User: The target is a PB1 domain-containing protein from Pentapetalae, and the binder is a 79-residue minibinder. What is the site like?

Target sequence: METVTPFASRKEMKTVTIKATYREDIIRFRVSLNCGIVELKEQVAKRLKLEIGTFDIKYLDDDHEWVLIACDADLQECIDVSRSSASNIIRVLVHEITSNLGSSRESSGE

Starting binder: SYARRLALMRYSFQVADAVLDELKKPDMTLRAKLEGEEIVITIERGSHVGVFDIPINEGLTAEKIRERVERNADRVLNQ

Modelled complex:
């Protein structure tokens, strides 16, 4: 569809779109294909006004389970899958981890 | 039904567009577009840009749209 013009693309990097759900909000932003987990967390923290270290980022896998993105390799796999699916979108959940009790009202079970 | 869902999407977008028109300012650009069953809103303030999604459902109201736009605009203003 698009015509490739490689000679003029020094600033044109391929990207994927992050759709990050946090509470009742869904925000969008783009990251480079070689984005690492530290950079992703920094982008999330900046955009949502959260502190680094107070949240986890999880990806919805093909078994419909939220899986922690713990390292660069996890994130690279998410990026690779999103590009092979042609959507170019990675859906993530930003979940606060300030409570270690696990008894916060998560029983709504959706 | 399909026709009812399409009507809901069309109506919800009209409501969103009206809300954005109320909230726009000389230094803040607000745009909405319909993507699937979501309204995607882009907020621009100077060089800062934020994009967020609002799912369409029966309970979506102008007040809920306004609240989300204002909350997300504040995030763009601060960074």
């Amino acid at each position: 569809m698009e015509t490739v013009t490689p000679f003029a693309s020094r600033k044109e990097m391929k990207t994927v779109t992050i759709k990050a759900t946090y509470r009742e909000d869904i925000i969008r932003f783009r990251v480079s294909l070689n984005c690492g987990i530290v950079e992703l967390k920094e982008q999330v923290a900046k955009r949502l006004k959260l502190e680094i270290g107070t949240f986890d980022i999880k990806y919805l896998d093909d078994d419909h389970e939220w899986v922690l993105i713990a390292c660069d390799a996890d994130l690279q796999e998410c990026i690779d899958v999103s590009r092979s699916s042609a959507s170019n979108i990675i859906r993530v959940l930003v979940h606060e981890i300030t409570s270690n009790l696990g008894s916060s009202r998560e029983s709504s079970g959706e | 039904s399909y026709a009812r869902r399409l009507a809901l999407m069309r109506y919800s977008f009209q409501v969103a567009d009206a809300v954005l028109d109320e909230l726009k300012k000389p230094d803040m650009t607000l745009r909405a577009k319909l993507e699937g069953e979501e309204i995607v809103i882009t907020i621009e303030r100077g060089s800062h840009v934020g994009v967020f999604d609002i799912p369409i459902n029966e309970g979506l109201t102008a007040e809920k749209i306004r609240e989300r736009v204002e909350r997300n605009a504040d995030r763009v203003l601060n960074q």

Model: The target offers acidic E24 and D25, hydrophobic I26 and I27, basic K19 and R28, and a helix end around L48 and K49. All structures and outcomes here are computed predictions, judged at the interface, rather than measurements. Each trial modifies the current lead, initially the starting binder, and its replacements are kept only if they improve on it.

User: What do E35I, E38I and R68F do?

Model: Predicted affinity is lower. On the binder's first two strands, E35 and E38 form salt bridges with target R28 and K19 respectively, which isoleucine cannot do. Binder R68 only grazes the target. The variant has no reliable placement, and no single replacement can be blamed.

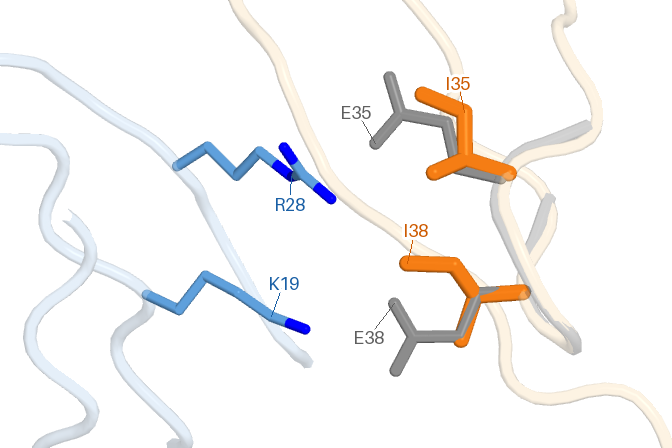
E35I and E38I near target K19 and R28, overlaid on the earlier pose, with old side chains gray, new ones orange and target residues blue. Dashes in these pictures mark polar contacts in a single prediction; only those that persist from model to model count as bonds in the text.

User: And E38D alone?

Model: Predicted affinity is probably lower. Aspartate keeps the charge but is one carbon shorter, and the salt bridge to target K19 fades to a marginal contact, suggesting that reach matters.

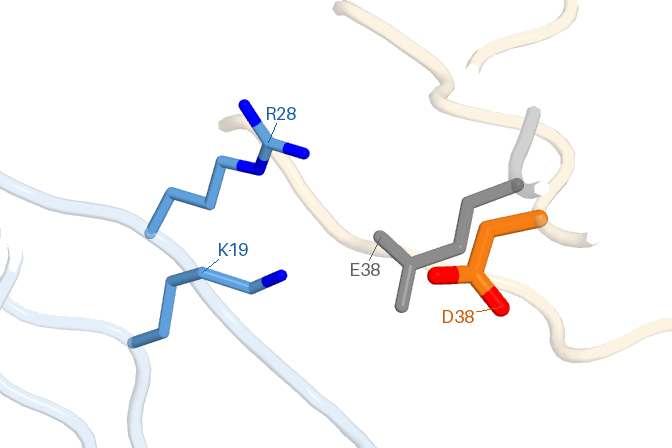
E38D beside target K19 and R28.

User: How about V51N, R71K and R75Q?

Model: They give far lower predicted affinity, with no dependable pose. V51, on the binder's third strand, pairs its backbone with target R28. On the binder's second helix, R71 forms salt bridges with target E24 and D25, and R75 with D25. Shortening one arginine and neutralizing the other may weaken that network.

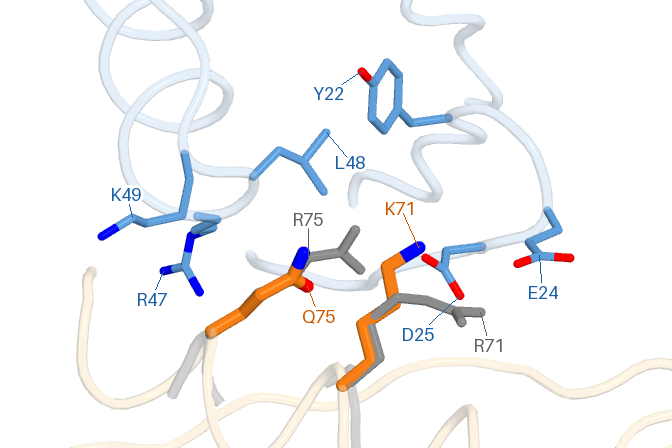
R75Q and R71K on the earlier pose, with target Y22, E24, D25 and R47 to K49.

User: What happens with R71M?

Model: Predicted affinity is far lower, and the binder's placement becomes uncertain. Methionine could mimic the arginine's packing against target E24 but cannot form its salt bridges, so the charged tip appears important.

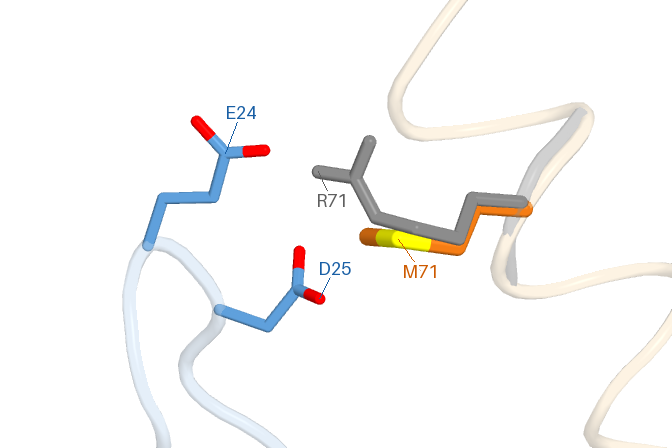
R71M on the earlier pose, beside target E24 and D25.

User: What about V49P, D53E and R71K?

Model: This set comes out far lower in predicted affinity, without a clear pose. On the third strand, binder D53 bridges target K19 and R28 and shares a backbone hydrogen bond with I26. Glutamate may overreach, and lysine may replace R71 poorly. Binder V49 makes no steady contact, but proline could distort its strand.

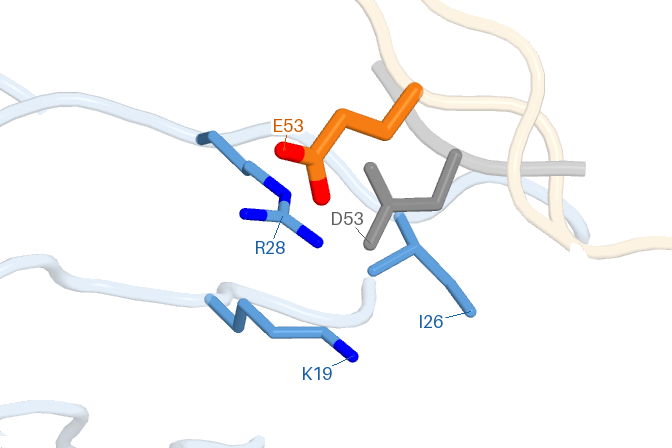
D53E on the earlier pose, with target K19, I26 and R28.

User: And R71Y?

Model: Far lower predicted affinity follows, with no trustworthy placement. Tyrosine can pack and donate a hydrogen bond, but like methionine it offers target E24 and D25 no positive charge, the likely problem.

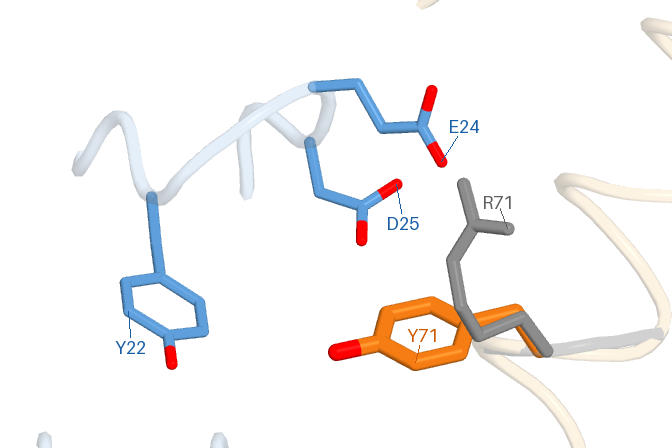
R71Y on the earlier pose, near target Y22, E24 and D25.

User: How do E35N, E67L and R75E fare?

Model: Their predicted affinity is far lower, and the pose is unresolved. E67L removes a like charge near target E24, but E35N gives up a salt bridge to target R28, and R75E puts an acid where arginine pairs with target D25. Those costs plausibly outweigh any relief.

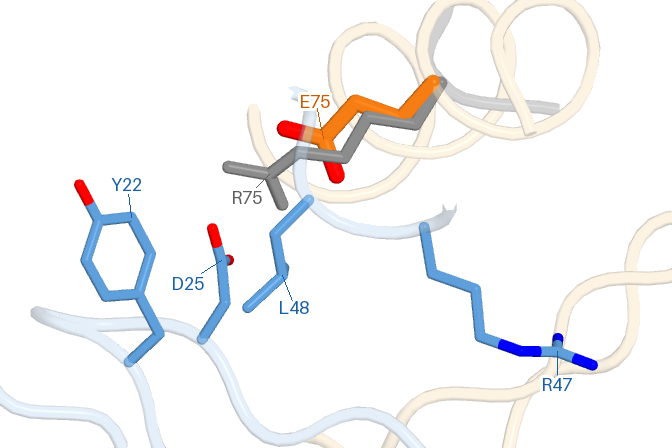
R75E on the earlier pose, with target Y22, D25, R47 and L48.

User: What of E38Y, R71E and N72H?

Model: Predicted affinity ends up far lower, with no convincing complex. Binder position 38 loses the charge that pairs with target K19, while position 71 turns negative opposite two target acids, probably repelling them. Binder N72 only brushes target D25 and I27, and its share is unknown.

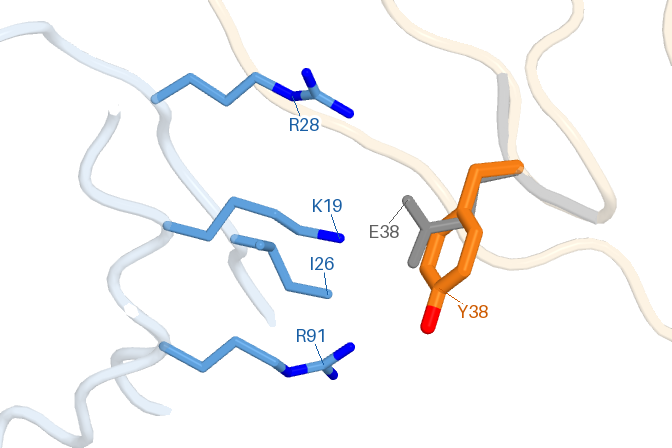
E38Y on the earlier pose, among target K19, I26, R28 and R91.

User: And T29I, D53A and N57D?

Model: They make predicted affinity far lower and leave the pose uncertain. Binder T29 and N57 have no lasting target contacts, so suspicion falls on D53A, which removes the carboxylate linking target K19 and R28.

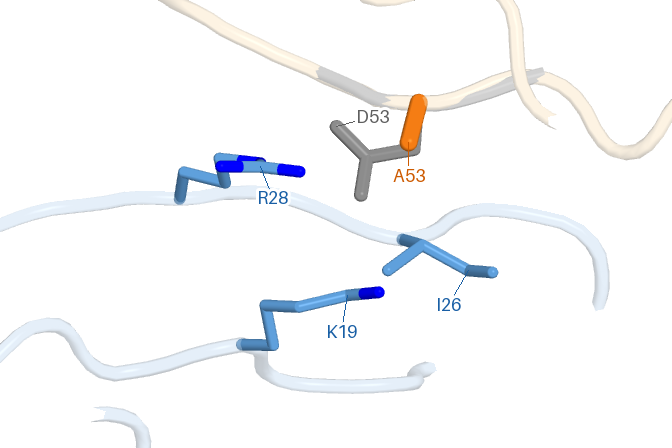
D53A on the earlier pose, facing target K19, I26 and R28.

User: What does D53S do by itself?

Model: It is enough to make predicted affinity far lower, with no reliable pose. Serine could still pair its backbone with target I26, but cannot form salt bridges with K19 and R28. Being small and polar seems insufficient here.

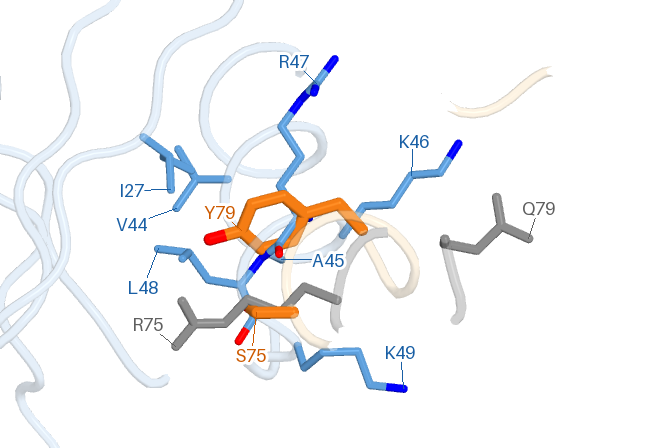
R75S and Q79Y on the earlier pose, near target I27 and V44 to K49.

User: How about V51T, D53A and I65L?

Model: Two points of order come first: the trial of R68L, R75S and Q79Y precedes D53S, and it too has far lower predicted affinity, with no settled pose. Binder R68 and Q79 only skim the target, whereas R75 pairs with target D25 and rests against L48. Serine lacks both the charge and the length, a plausible cause. D53S likewise trades a charged side chain for serine, and neither variant is kept.

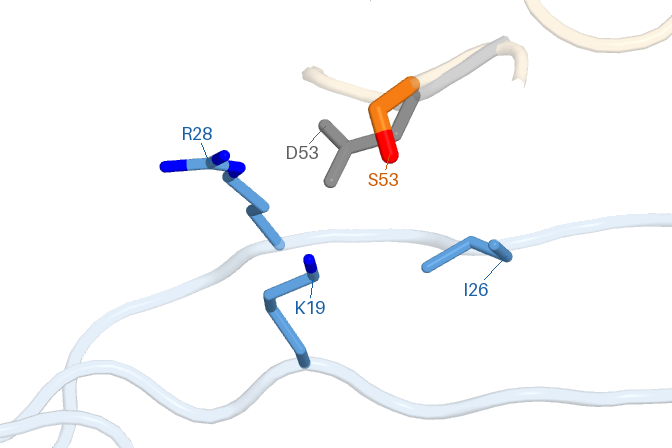
D53S on the earlier pose, with target K19, I26 and R28.

User: And then V51T, D53A and I65L?

Model: Predicted affinity is again far lower, with the placement in doubt. Threonine adds polarity where binder V51 lies against target R28, and binder I65 has no steady contact. Given the D53S result, losing the aspartate could suffice.

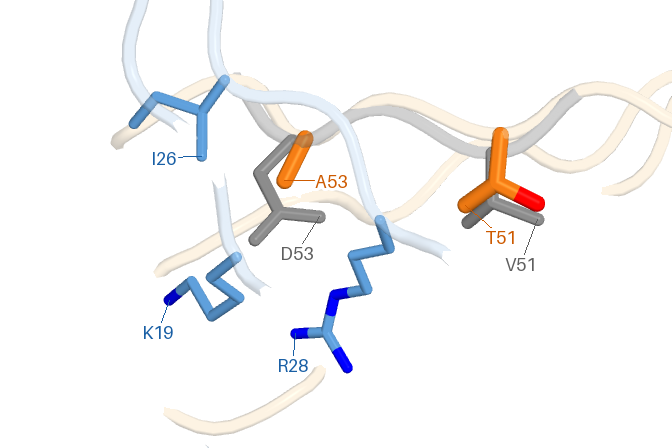
D53A and V51T on the earlier pose, with target K19, I26 and R28.

User: What do S47P, K64E and E70R do?

Model: Predicted affinity is far higher, and this becomes the current lead. None of these positions steadily touches the target, before or after. Elsewhere, binder R68 gains a hydrogen bond to the backbone of target E24, binder N72 settles against target D25, and binder N78 gains a backbone hydrogen bond with target K49. Proline may stiffen its loop, and the charge swaps may adjust the second helix, but their contributions cannot be separated.

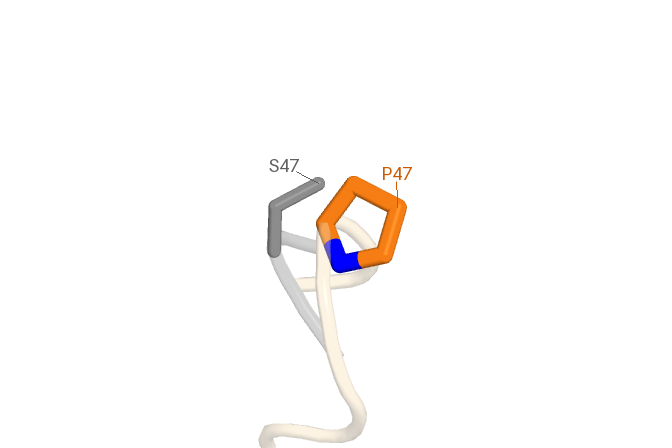
S47P, with no target residue close enough to draw.

User: What about E38A on that design?

Model: It yields far lower predicted affinity and no dependable pose. In the current lead, E38 bridges both target K19 and R28. Alanine can do neither, consistent with a need for charge as well as reach.

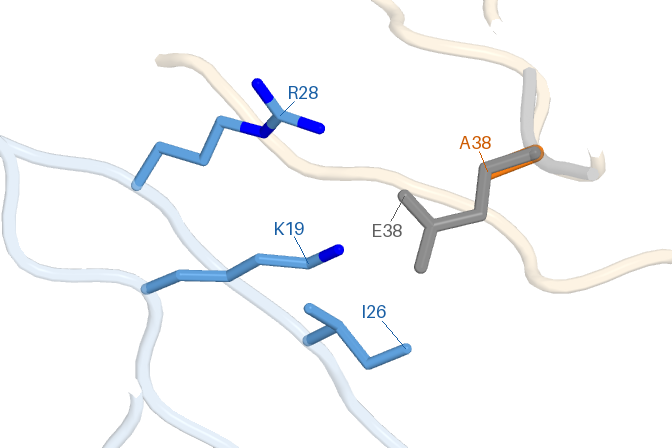
E38A on the earlier pose, near target K19, I26 and R28.

User: And R68F alone?

Model: Predicted affinity falls far lower, and the complex becomes uncertain. Binder R68 lies against target E24 and donates a hydrogen bond to its backbone. Phenylalanine's ring has neither a donor nor a charge, which likely suits this acidic patch poorly.

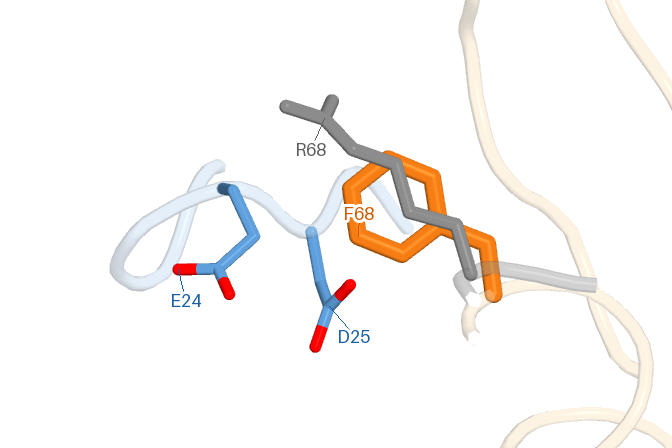
R68F on the earlier pose, beside target E24 and D25.

User: How do R68Y, R75E and N78D fare?

Model: Together they give far lower predicted affinity. The binder adopts a different pose, and these positions lose their contacts with target E24, D25, L48 and K49. Making this face more negative may drive it from the target's acids.

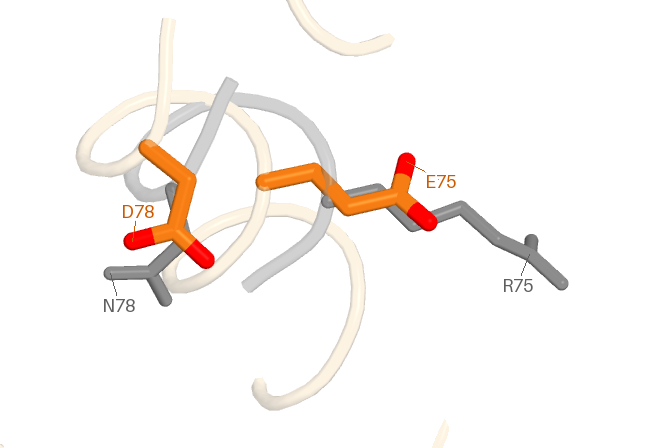
R75E and N78D, with the old binder overlaid on the new pose and no target residue close enough to draw.

User: What does H48N do?

Model: Predicted affinity is higher, making this the current lead. Position 48 lies on the binder's third strand, but neither histidine nor asparagine steadily touches the target, so the contacts do not explain the gain.

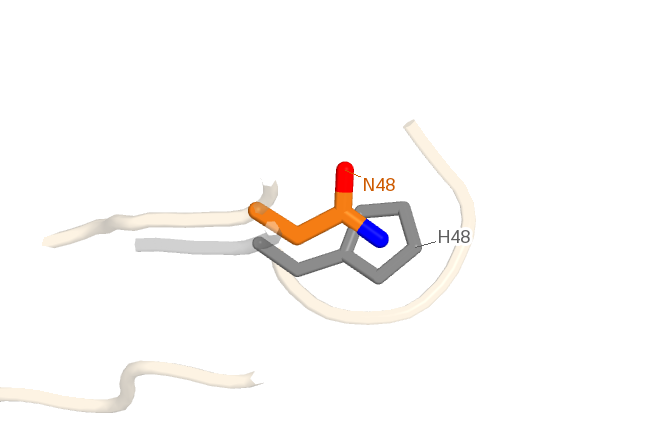
H48N, with no target residue within drawing range.

User: Which design is best overall?

Model: The one carrying S47P, H48N, K64E and E70R, whose predicted affinity is far higher than the starting binder's.

Final sequence: SYARRLALMRYSFQVADAVLDELKKPDMTLRAKLEGEEIVITIERGPNVGVFDIPINEGLTAEEIRERVRRNADRVLNQ

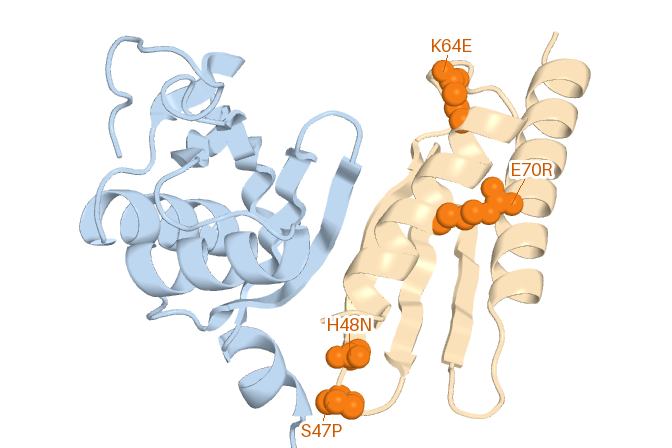
The final complex, with the target pale blue, the binder pale orange and side chains that differ from the start as orange spheres.

User: What does this target want from a binder?

Model: The predictions favor a strand that pairs with the target's backbone through binder V51 and D53, with F52 and P55 packing against target I27 and I26 respectively. They favor acids facing target K19 and R28: aspartate at binder position 53 and glutamate, probably for its reach, at 38. Opposite target E24 and D25, they favor binder arginines at 68, 71 and 75, supported by hydrogen bonds from binder N72 to target D25 and binder N78 to target K49.

They disfavor neutralizing or reversing those charges, with single replacements showing the cost of neutralizing 38, 53, 68 and 71, while the evidence for 75 comes only from combinations. The predicted gains come from keeping these side chains and changing positions outside the direct contacts.